# A nanobody against the helix and strand edge of a DUF4160 protein

The target was a DUF4160 domain-containing protein from Bacteriovoracaceae, possibly a single domain of a longer chain.

Target sequence: MPKLYEYKGLVIFFYSNEHEPIHVHAQYGDTEGKIEIVLLMGQIVGLKYERVTGRKSLNRSKRLQFEKLVKVLADEIVQSWINYFVLHKKIITKKIDLKL

Starting nanobody (VHH): QVQLQESGGGLVQAGGSLRLSCAASGNIFSFNIMGWYRQAPGKERELVASIVRNGLTDYADSVKGRFTISRDNAKNTVYLQMNSLKPEDTAVYYCAAEQFRLSPSTNRYTRVGDYWGQGTQVTVSS

In silico complex, binder last:
Amino acid sequence: MPKLYEYKGLVIFFYSNEHEPIHVHAQYGDTEGKIEIVLLMGQIVGLKYERVTGRKSLNRSKRLQFEKLVKVLADEIVQSWINYFVLHKKIITKKIDLKL
Amino acid sequence: QVQLQESGGGLVQAGGSLRLSCAASGNIFSFNIMGWYRQAPGKERELVASIVRNGLTDYADSVKGRFTISRDNAKNTVYLQMNSLKPEDTAVYYCAAEQFRLSPSTNRYTRVGDYWGQGTQVTVSS
Repeated sequence: MPKLYEYKGLVIFFYSNEHEPIHVHAQYGDTEGKIEIVLLMGQIVGLKYERVTGRKSLNRSKRLQFEKLVKVLADEIVQSWINYFVLHKKIITKKIDLKL
Repeated sequence: QVQLQESGGGLVQAGGSLRLSCAASGNIFSFNIMGWYRQAPGKERELVASIVRNGLTDYADSVKGRFTISRDNAKNTVYLQMNSLKPEDTAVYYCAAEQFRLSPSTNRYTRVGDYWGQGTQVTVSS
């Protein structure tokens, strides 16, 4: 599974077999959540946090960190999705060494 | 260097509206995040609203539905429209901007810029 970011114990990643709509996942220990990046005419217009069926949900603190990370990096995440699933390029994991 | 200048503060009755402006001396598109913080007497500075380079926004729970952050790239200005003002919104409001850098040698994002204005007073009378 391509890992995009590491941030304060959160691991941000794609599943290898995903397709539209674009979802990015976060894992913290045995907990998980996902965010749909909502596109309209190629523009990011919103983010929708969702639970992952069969997985424990992120606690409030980790959910807020995940939501903020995705908000700040949404353009880069969309480009990473295209690079991996459409252009078949490898994902290089980035570490977030700042408080978001 | 980068300078941020707030304006638009003042005295307003509860239920009223104000619009704060934050003019930047440089290109605001170079910042990853811009936002508004506030500090009431005896309290810690808190985030009120932020806007990311891509246009996505975030708000403190206490102001959701009442405040709107926006920007005008042509004027290098970020705005905070404050509606339905309450006495508890009384504070000094600060404009802030953050700049991040991805190091290609380490693949780490670090903060390389953290800029603040001088503040503008907002007073909401009951």

Residues are numbered sequentially along each chain, without an antibody numbering scheme. The target's site comprised a helical stretch from K68 to E76, neighbouring strand residues including I44 and L47, and a segment from I92 to K99 containing a short strand. The nanobody approached it with its CDR2 and CDR3 loops.

All structures and binding effects described here came from prediction, and none from experiment. At each step, a script made one or two replacements in the parent, the best design up to that point.

## The helix face and the strand beside it

Step 1 combined V52L in CDR2 with N107R in CDR3, and predicted affinity decreased sharply. In the parent, V52 lay against the target's K71 and V72, while N107 touched target K94 and made a backbone hydrogen bond with K95. The variant could not be placed reliably. Either larger side chain might have crowded the interface.

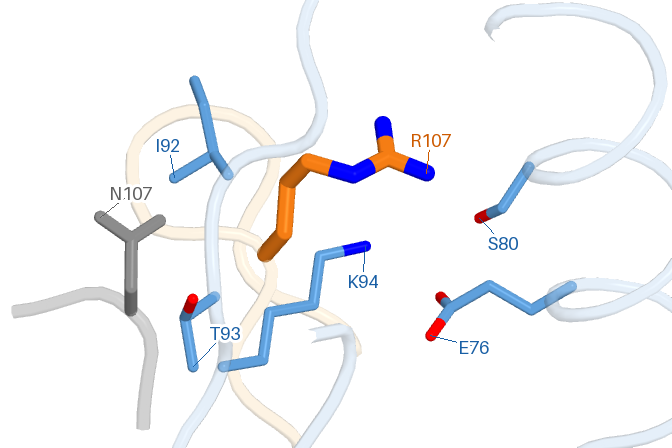
N107R (old side chain gray, new orange) laid onto the parent's pose near target T93 and K94 (blue). These views use one predicted model apiece and draw its polar contacts as dashes; a bond that most other predictions lack is treated as absent in the text.

With F100G and Y109L, step 2 came out far behind in the prediction. The nanobody's F100 had covered target V72 and L98, and its Y109 had contacted L73 and I96 while hydrogen-bonding to E76. No dependable binding arrangement emerged, plausibly because removing two aromatic rings stripped away much of the nonpolar contact.

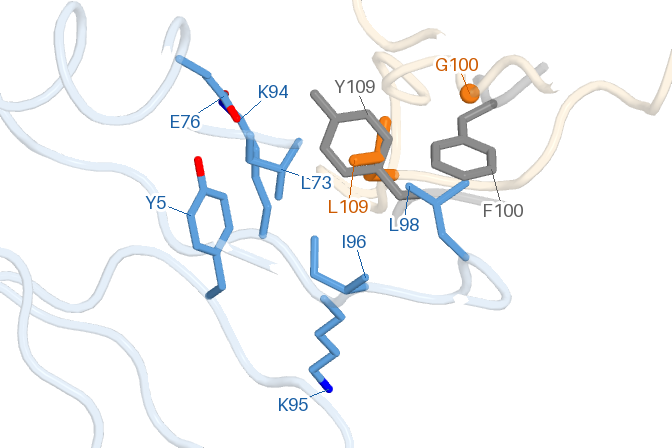
F100G and Y109L with target L73, E76, I96 and L98.

Step 3 introduced T57N and L102M, and computed binding went down. The backbone of T57 had hydrogen-bonded to target K71, which the asparagine only grazed. Methionine, like leucine, rested against target K94. The lost hydrogen bond was a possible cause, although the replacements were not separated.

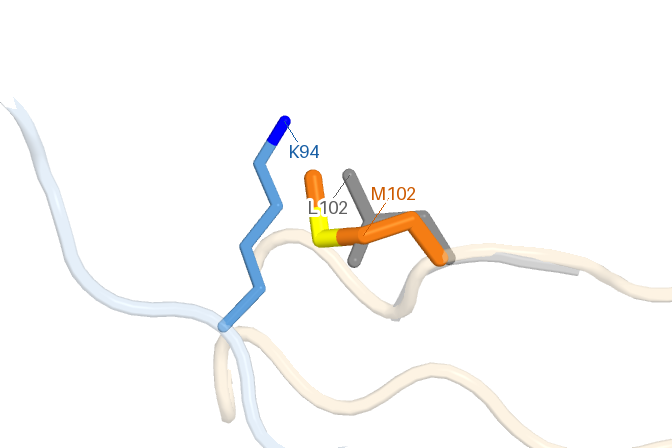
L102M beside target K94.

F100S stood alone in step 4, and the modelled interaction got weaker. The variant's position on the target was uncertain. A small polar serine could hardly cover target V72 and L98 as phenylalanine had, suggesting that this patch needed a large hydrophobic partner.

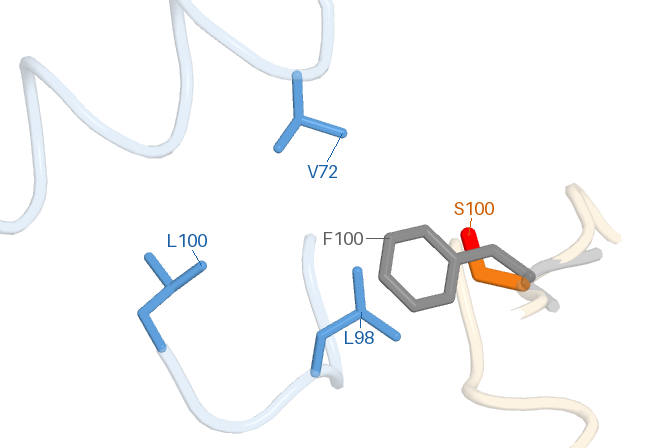
F100S with the target's V72, L98 and L100.

In step 5, L56Q and R108Y lowered predicted affinity greatly. The parent's L56 had nestled against target I44, L47 and K71, and its R108 had formed a salt bridge with D97. No reliable complex was obtained. Making the first position polar or the second uncharged could each have contributed.

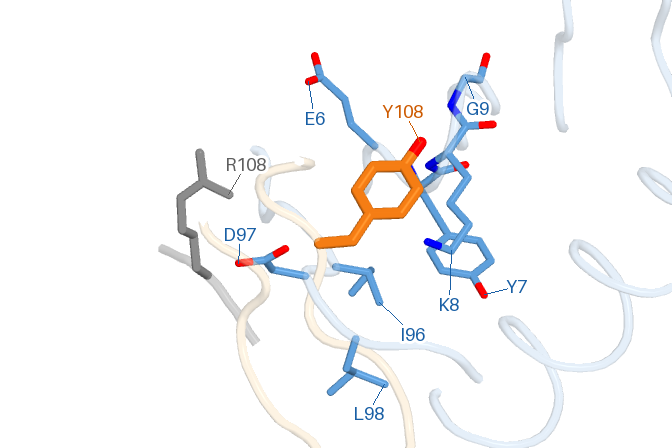
R108Y laid onto the parent's pose near target I96, D97 and L98.

Step 6 paired I33Y in CDR1 with L56F, and computed binding stayed about level, so the parent was retained. I33 had made no lasting contact, whereas tyrosine touched and hydrogen-bonded to target K68. Phenylalanine kept leucine's partners and added target G46. The patch apparently had room for a ring, but the extra contacts brought no net gain.

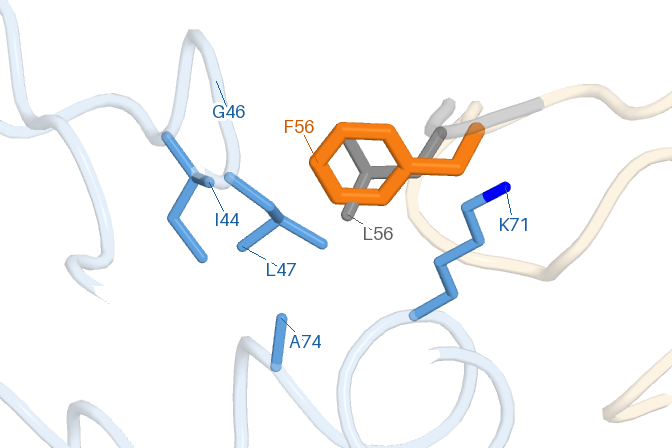
L56F among target I44, G46, L47 and K71.

## CDR3 along the strand edge

Y109L by itself, in step 7, came out behind in the prediction. Leucine kept the backbone hydrogen bonds to target K95 and D97 and touched L73, I96 and L98, but could not replace the hydrogen bond to E76. Elsewhere, the nanobody's T110 gained contact with D97, while N54, N107 and R108 each lost an interaction. Tyrosine seemed to offer both a polar tip and support for the wider interface.

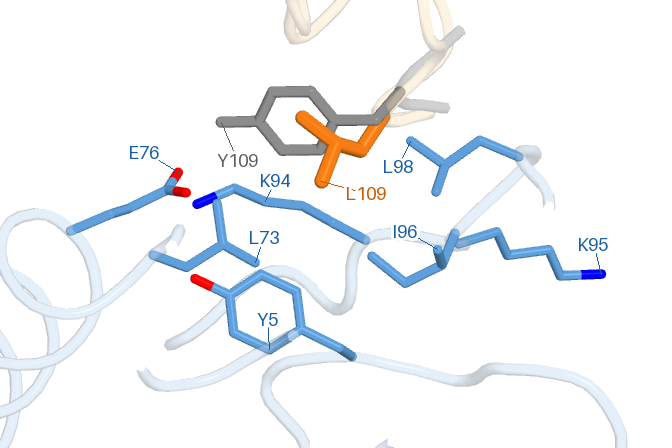
Y109L with target L73, E76, I96 and L98.

Step 8 made the replacement R111T, and predicted affinity increased, giving a new parent. Arginine had hydrogen-bonded to the backbone of target K99, whereas threonine merely brushed L98. The nanobody's Y109 now reached L98 too, although its N54 lost a hydrogen bond to the K71 backbone. These contacts did not clearly explain the gain; removing a positive charge near a lysine may have helped.

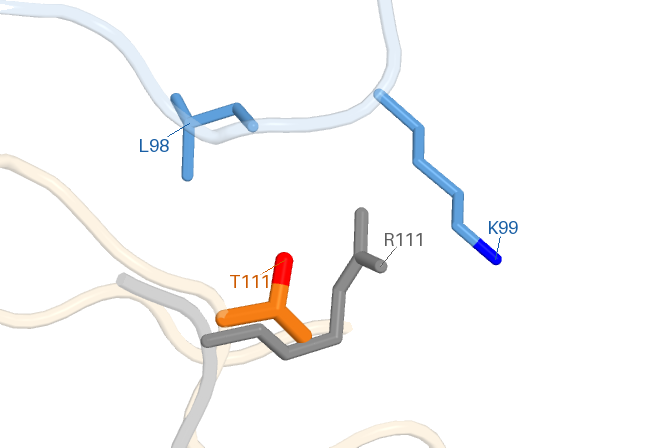
R111T beside target L98 and K99.

Computed binding went down with R108N in step 9. Arginine had occupied a mixed environment, salt-bridged to target D97 but close to the like charge of K95. Asparagine retained only the contact with K95. Losing the salt bridge may have cost more than relieving the repulsion returned, at least with this substitute.

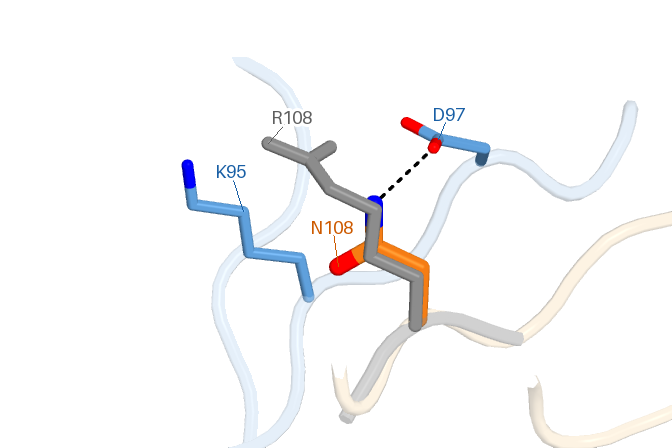
R108N with target K95 and D97.

Step 10 joined L102Y with R108T, and the modelled interaction got stronger. This variant became the parent. Tyrosine took over leucine's contact with target K94, and threonine touched K95 without bridging to D97. New hydrogen bonds linked the nanobody's S50 to K71, N107 to the T93 backbone and T111 to the K99 backbone. The salt bridge was therefore dispensable in this setting. Threonine's preference for strands and a ring lying along a lysine were both plausible benefits, but neither was isolated.

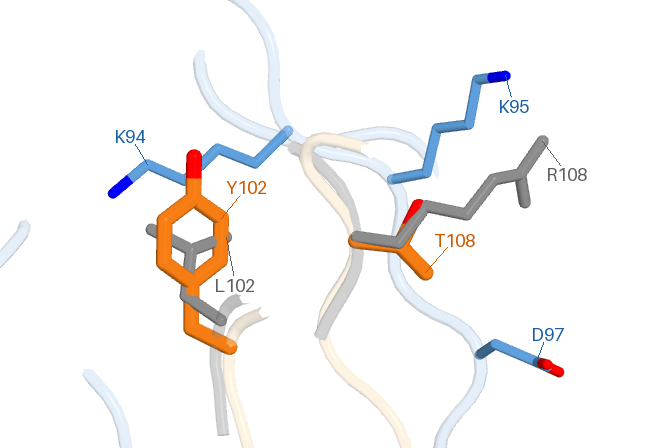
L102Y and R108T with target K94, K95 and D97.

The step 11 variant, carrying Y109W and T111I, came out behind in the prediction. Tryptophan preserved tyrosine's interactions, including a hydrogen bond to target E76, and also reached K94. Isoleucine exchanged threonine's hydrogen bond to the K99 backbone for a main-chain bond with D97. The contacts offered no clear explanation, and either replacement could have been responsible.

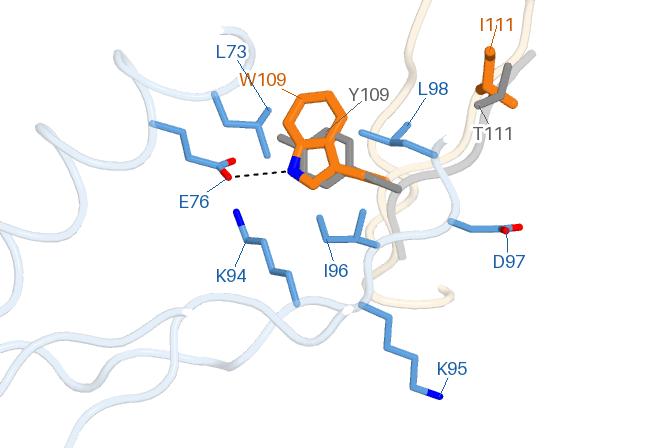
Y109W and T111I with target E76, K94, D97 and L98.

## The hydrophobic side chains facing the helix

Step 12 brought F100D and the reversal Y102L, and predicted affinity decreased steeply. The parent's two rings had rested on target V72 and L98 and on K94, respectively, and the variant found no trustworthy placement. Leucine had already been accommodated at 102, so a charge facing the nonpolar patch was the likelier difficulty.

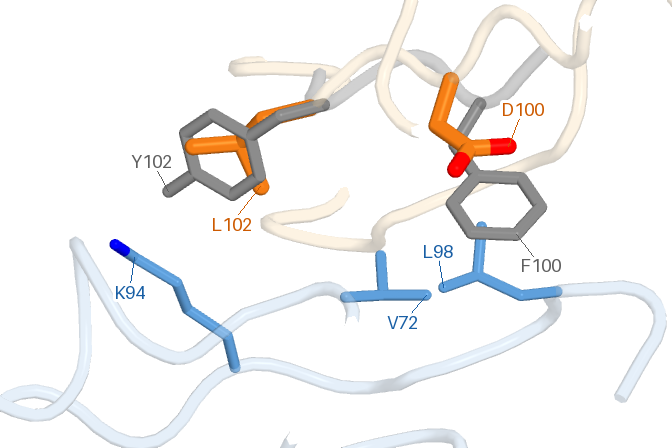
F100D and Y102L with target V72, K94 and L98.

With V52E and Y109K in step 13, computed binding went far down. Charged side chains replaced the valine beside target K71 and V72 and the tyrosine beside L73, I96 and L98, and the binding geometry was left unresolved. Opposite charges were available on target K71 and E76, but presumably could not repay the cost of shielding the new groups from water.

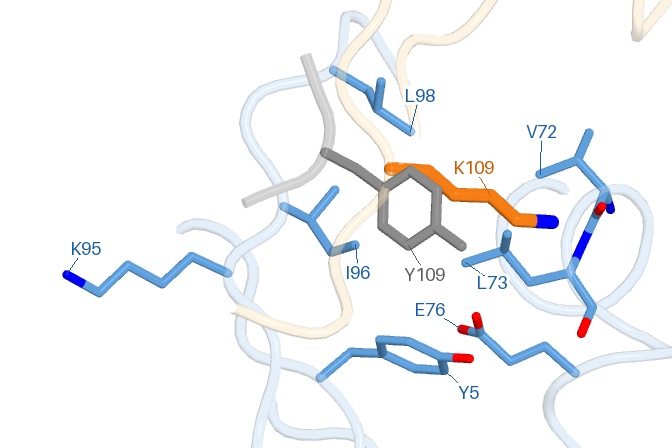
Y109K laid onto the parent's pose near target L73, E76, I96 and L98.

Step 14 placed F29R and I33L in CDR1. The variant came out ahead in the prediction and became the parent. Neither residue at 29 made lasting contact with the target. I33 had by then come to touch target V72, and leucine did likewise. In CDR3, T111 gained a backbone hydrogen bond with D97 and contact with K99, while T110 lost contact with D97. The benefit may have been indirect and could not be assigned to either replacement.

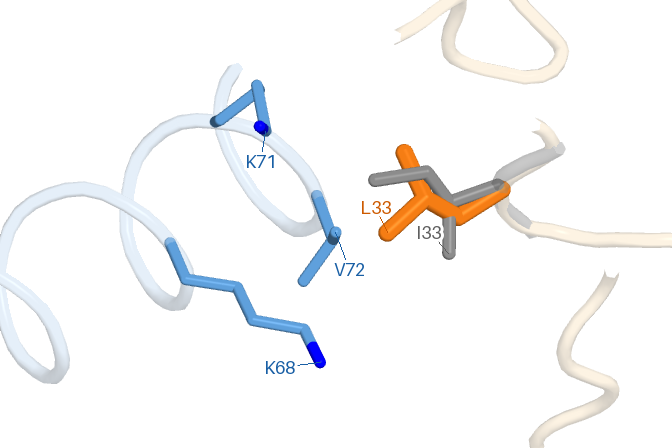
I33L near target K68, K71 and V72.

Y109V, in step 15, made the modelled interaction weaker. Valine maintained the backbone pairing with target K95 and D97 and still touched I96 and L98, but no longer reached L73 or E76. The nanobody's T111 also lost contact with K99. The short side chain seemed unable to span the gap from strand to helix.

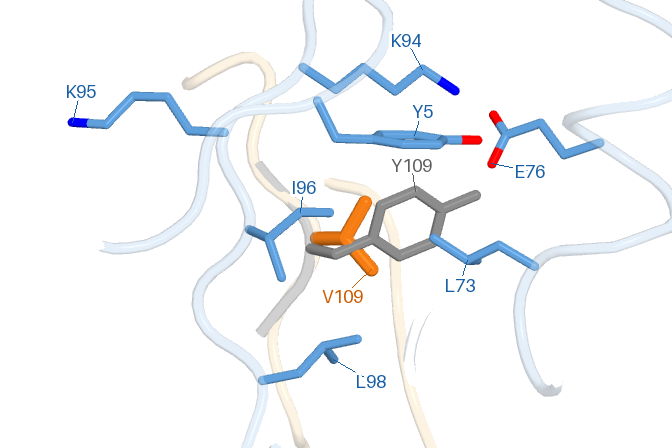
Y109V with target L73, E76, I96 and L98.

Step 16 tested V52E alone, and predicted affinity decreased by a wide margin. Valine had lain against target K71, whereas glutamate sat near the like charge of D75, making repulsion a likely cause. The disturbance extended to CDR3, where T111 lost its backbone bond with D97 and its side-by-side contact with K99, although T110 regained contact with D97.

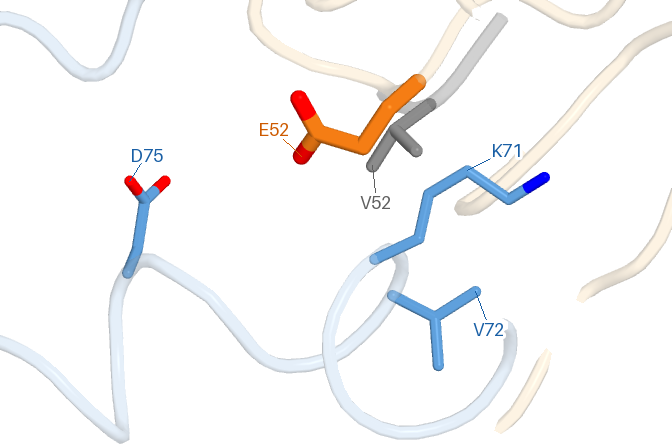
V52E with target K71, V72 and D75.

## The CDR2 patch and the CDR3 backbone pairing

After L56R and Y109M in step 17, the modelled interaction got much weaker. Arginine kept leucine's contact with target I44 and gave up L47, while gaining a salt bridge with D75 and a hydrogen bond to the K71 backbone. Methionine retained tyrosine's nonpolar partners and backbone pairing but lost E76. The nanobody's L33 and N54 also lost contact with V72 and D75, respectively. The new polar interactions apparently failed to offset these losses.

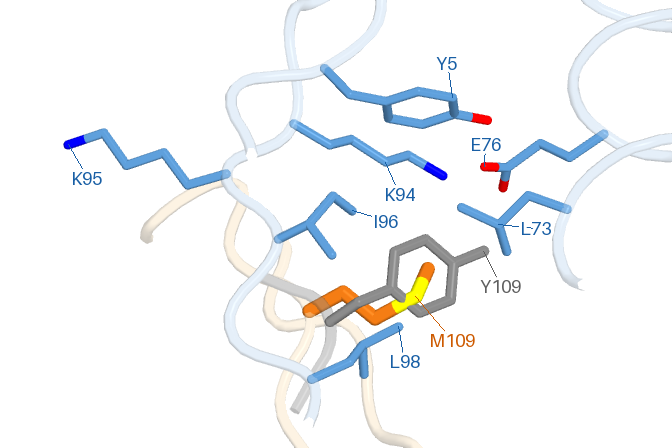
Y109M with target L73, E76, I96 and L98.

Step 18, with N107G and Y109L, came out far behind in the prediction. Both positions kept their backbone pairing, but glycine lost asparagine's interactions with target T93 and K94, and leucine again lost E76. The nanobody's T108 left K95 as T110 met D97. The drop exceeded that of Y109L alone, hinting at a role for asparagine, although the parents differed.

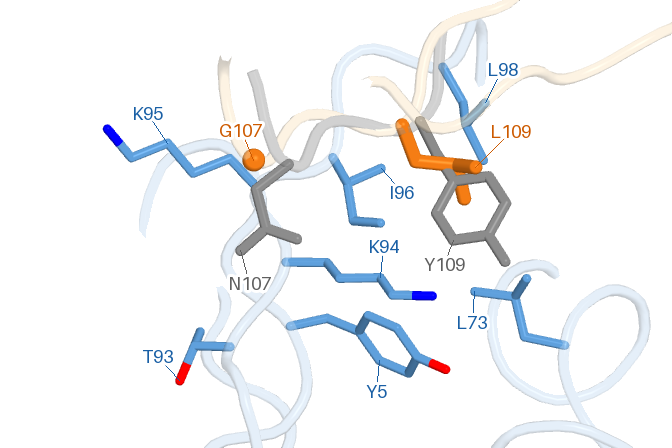
N107G and Y109L with target T93, K94, L73 and I96.

## The interface as a whole

The best design came from step 14 and carried F29R, I33L, L102Y, R108T and R111T. It came out far ahead of the start in predicted binding, with a confidently modelled interface.

Final nanobody: QVQLQESGGGLVQAGGSLRLSCAASGNIRSFNLMGWYRQAPGKERELVASIVRNGLTDYADSVKGRFTISRDNAKNTVYLQMNSLKPEDTAVYYCAAEQFRYSPSTNTYTTVGDYWGQGTQVTVSS

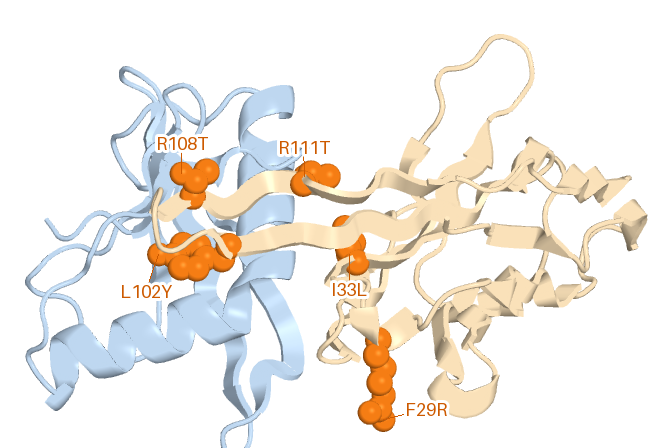
The final complex, with the target pale blue, the nanobody pale orange and side chains differing from the start as orange spheres.

Along the target's strand, the predictions favored backbone pairing by nanobody residues 107, 109 and 111, supported by suitable side chains. Tyrosine at 109 covered target L73, I96 and L98 while hydrogen-bonding to E76, and every variant that replaced it fell behind. Asparagine at 107 reached the T93 backbone. Threonine was preferred to arginine at 111, and threonine at 108 was favored together with tyrosine at 102.

Around the helix, the predictions favored phenylalanine at nanobody position 100 against target V72 and L98, a compact valine at 52 and a hydrophobic residue at 56 against I44 and L47. Polar partners surrounded these contacts in the final model: the nanobody's S50 and D58 met K71, its N54 met D75, and its E98 and D114 formed salt bridges with K68 and K99, respectively, though none was tested by replacement.

The changes to avoid, according to the predictions, were a negative charge at 52 near target D75, small or charged residues at 100, and loss of the tyrosine at 109. Polar residues at 56 and replacements of N107 also looked unfavorable, but were seen only in combination with other changes.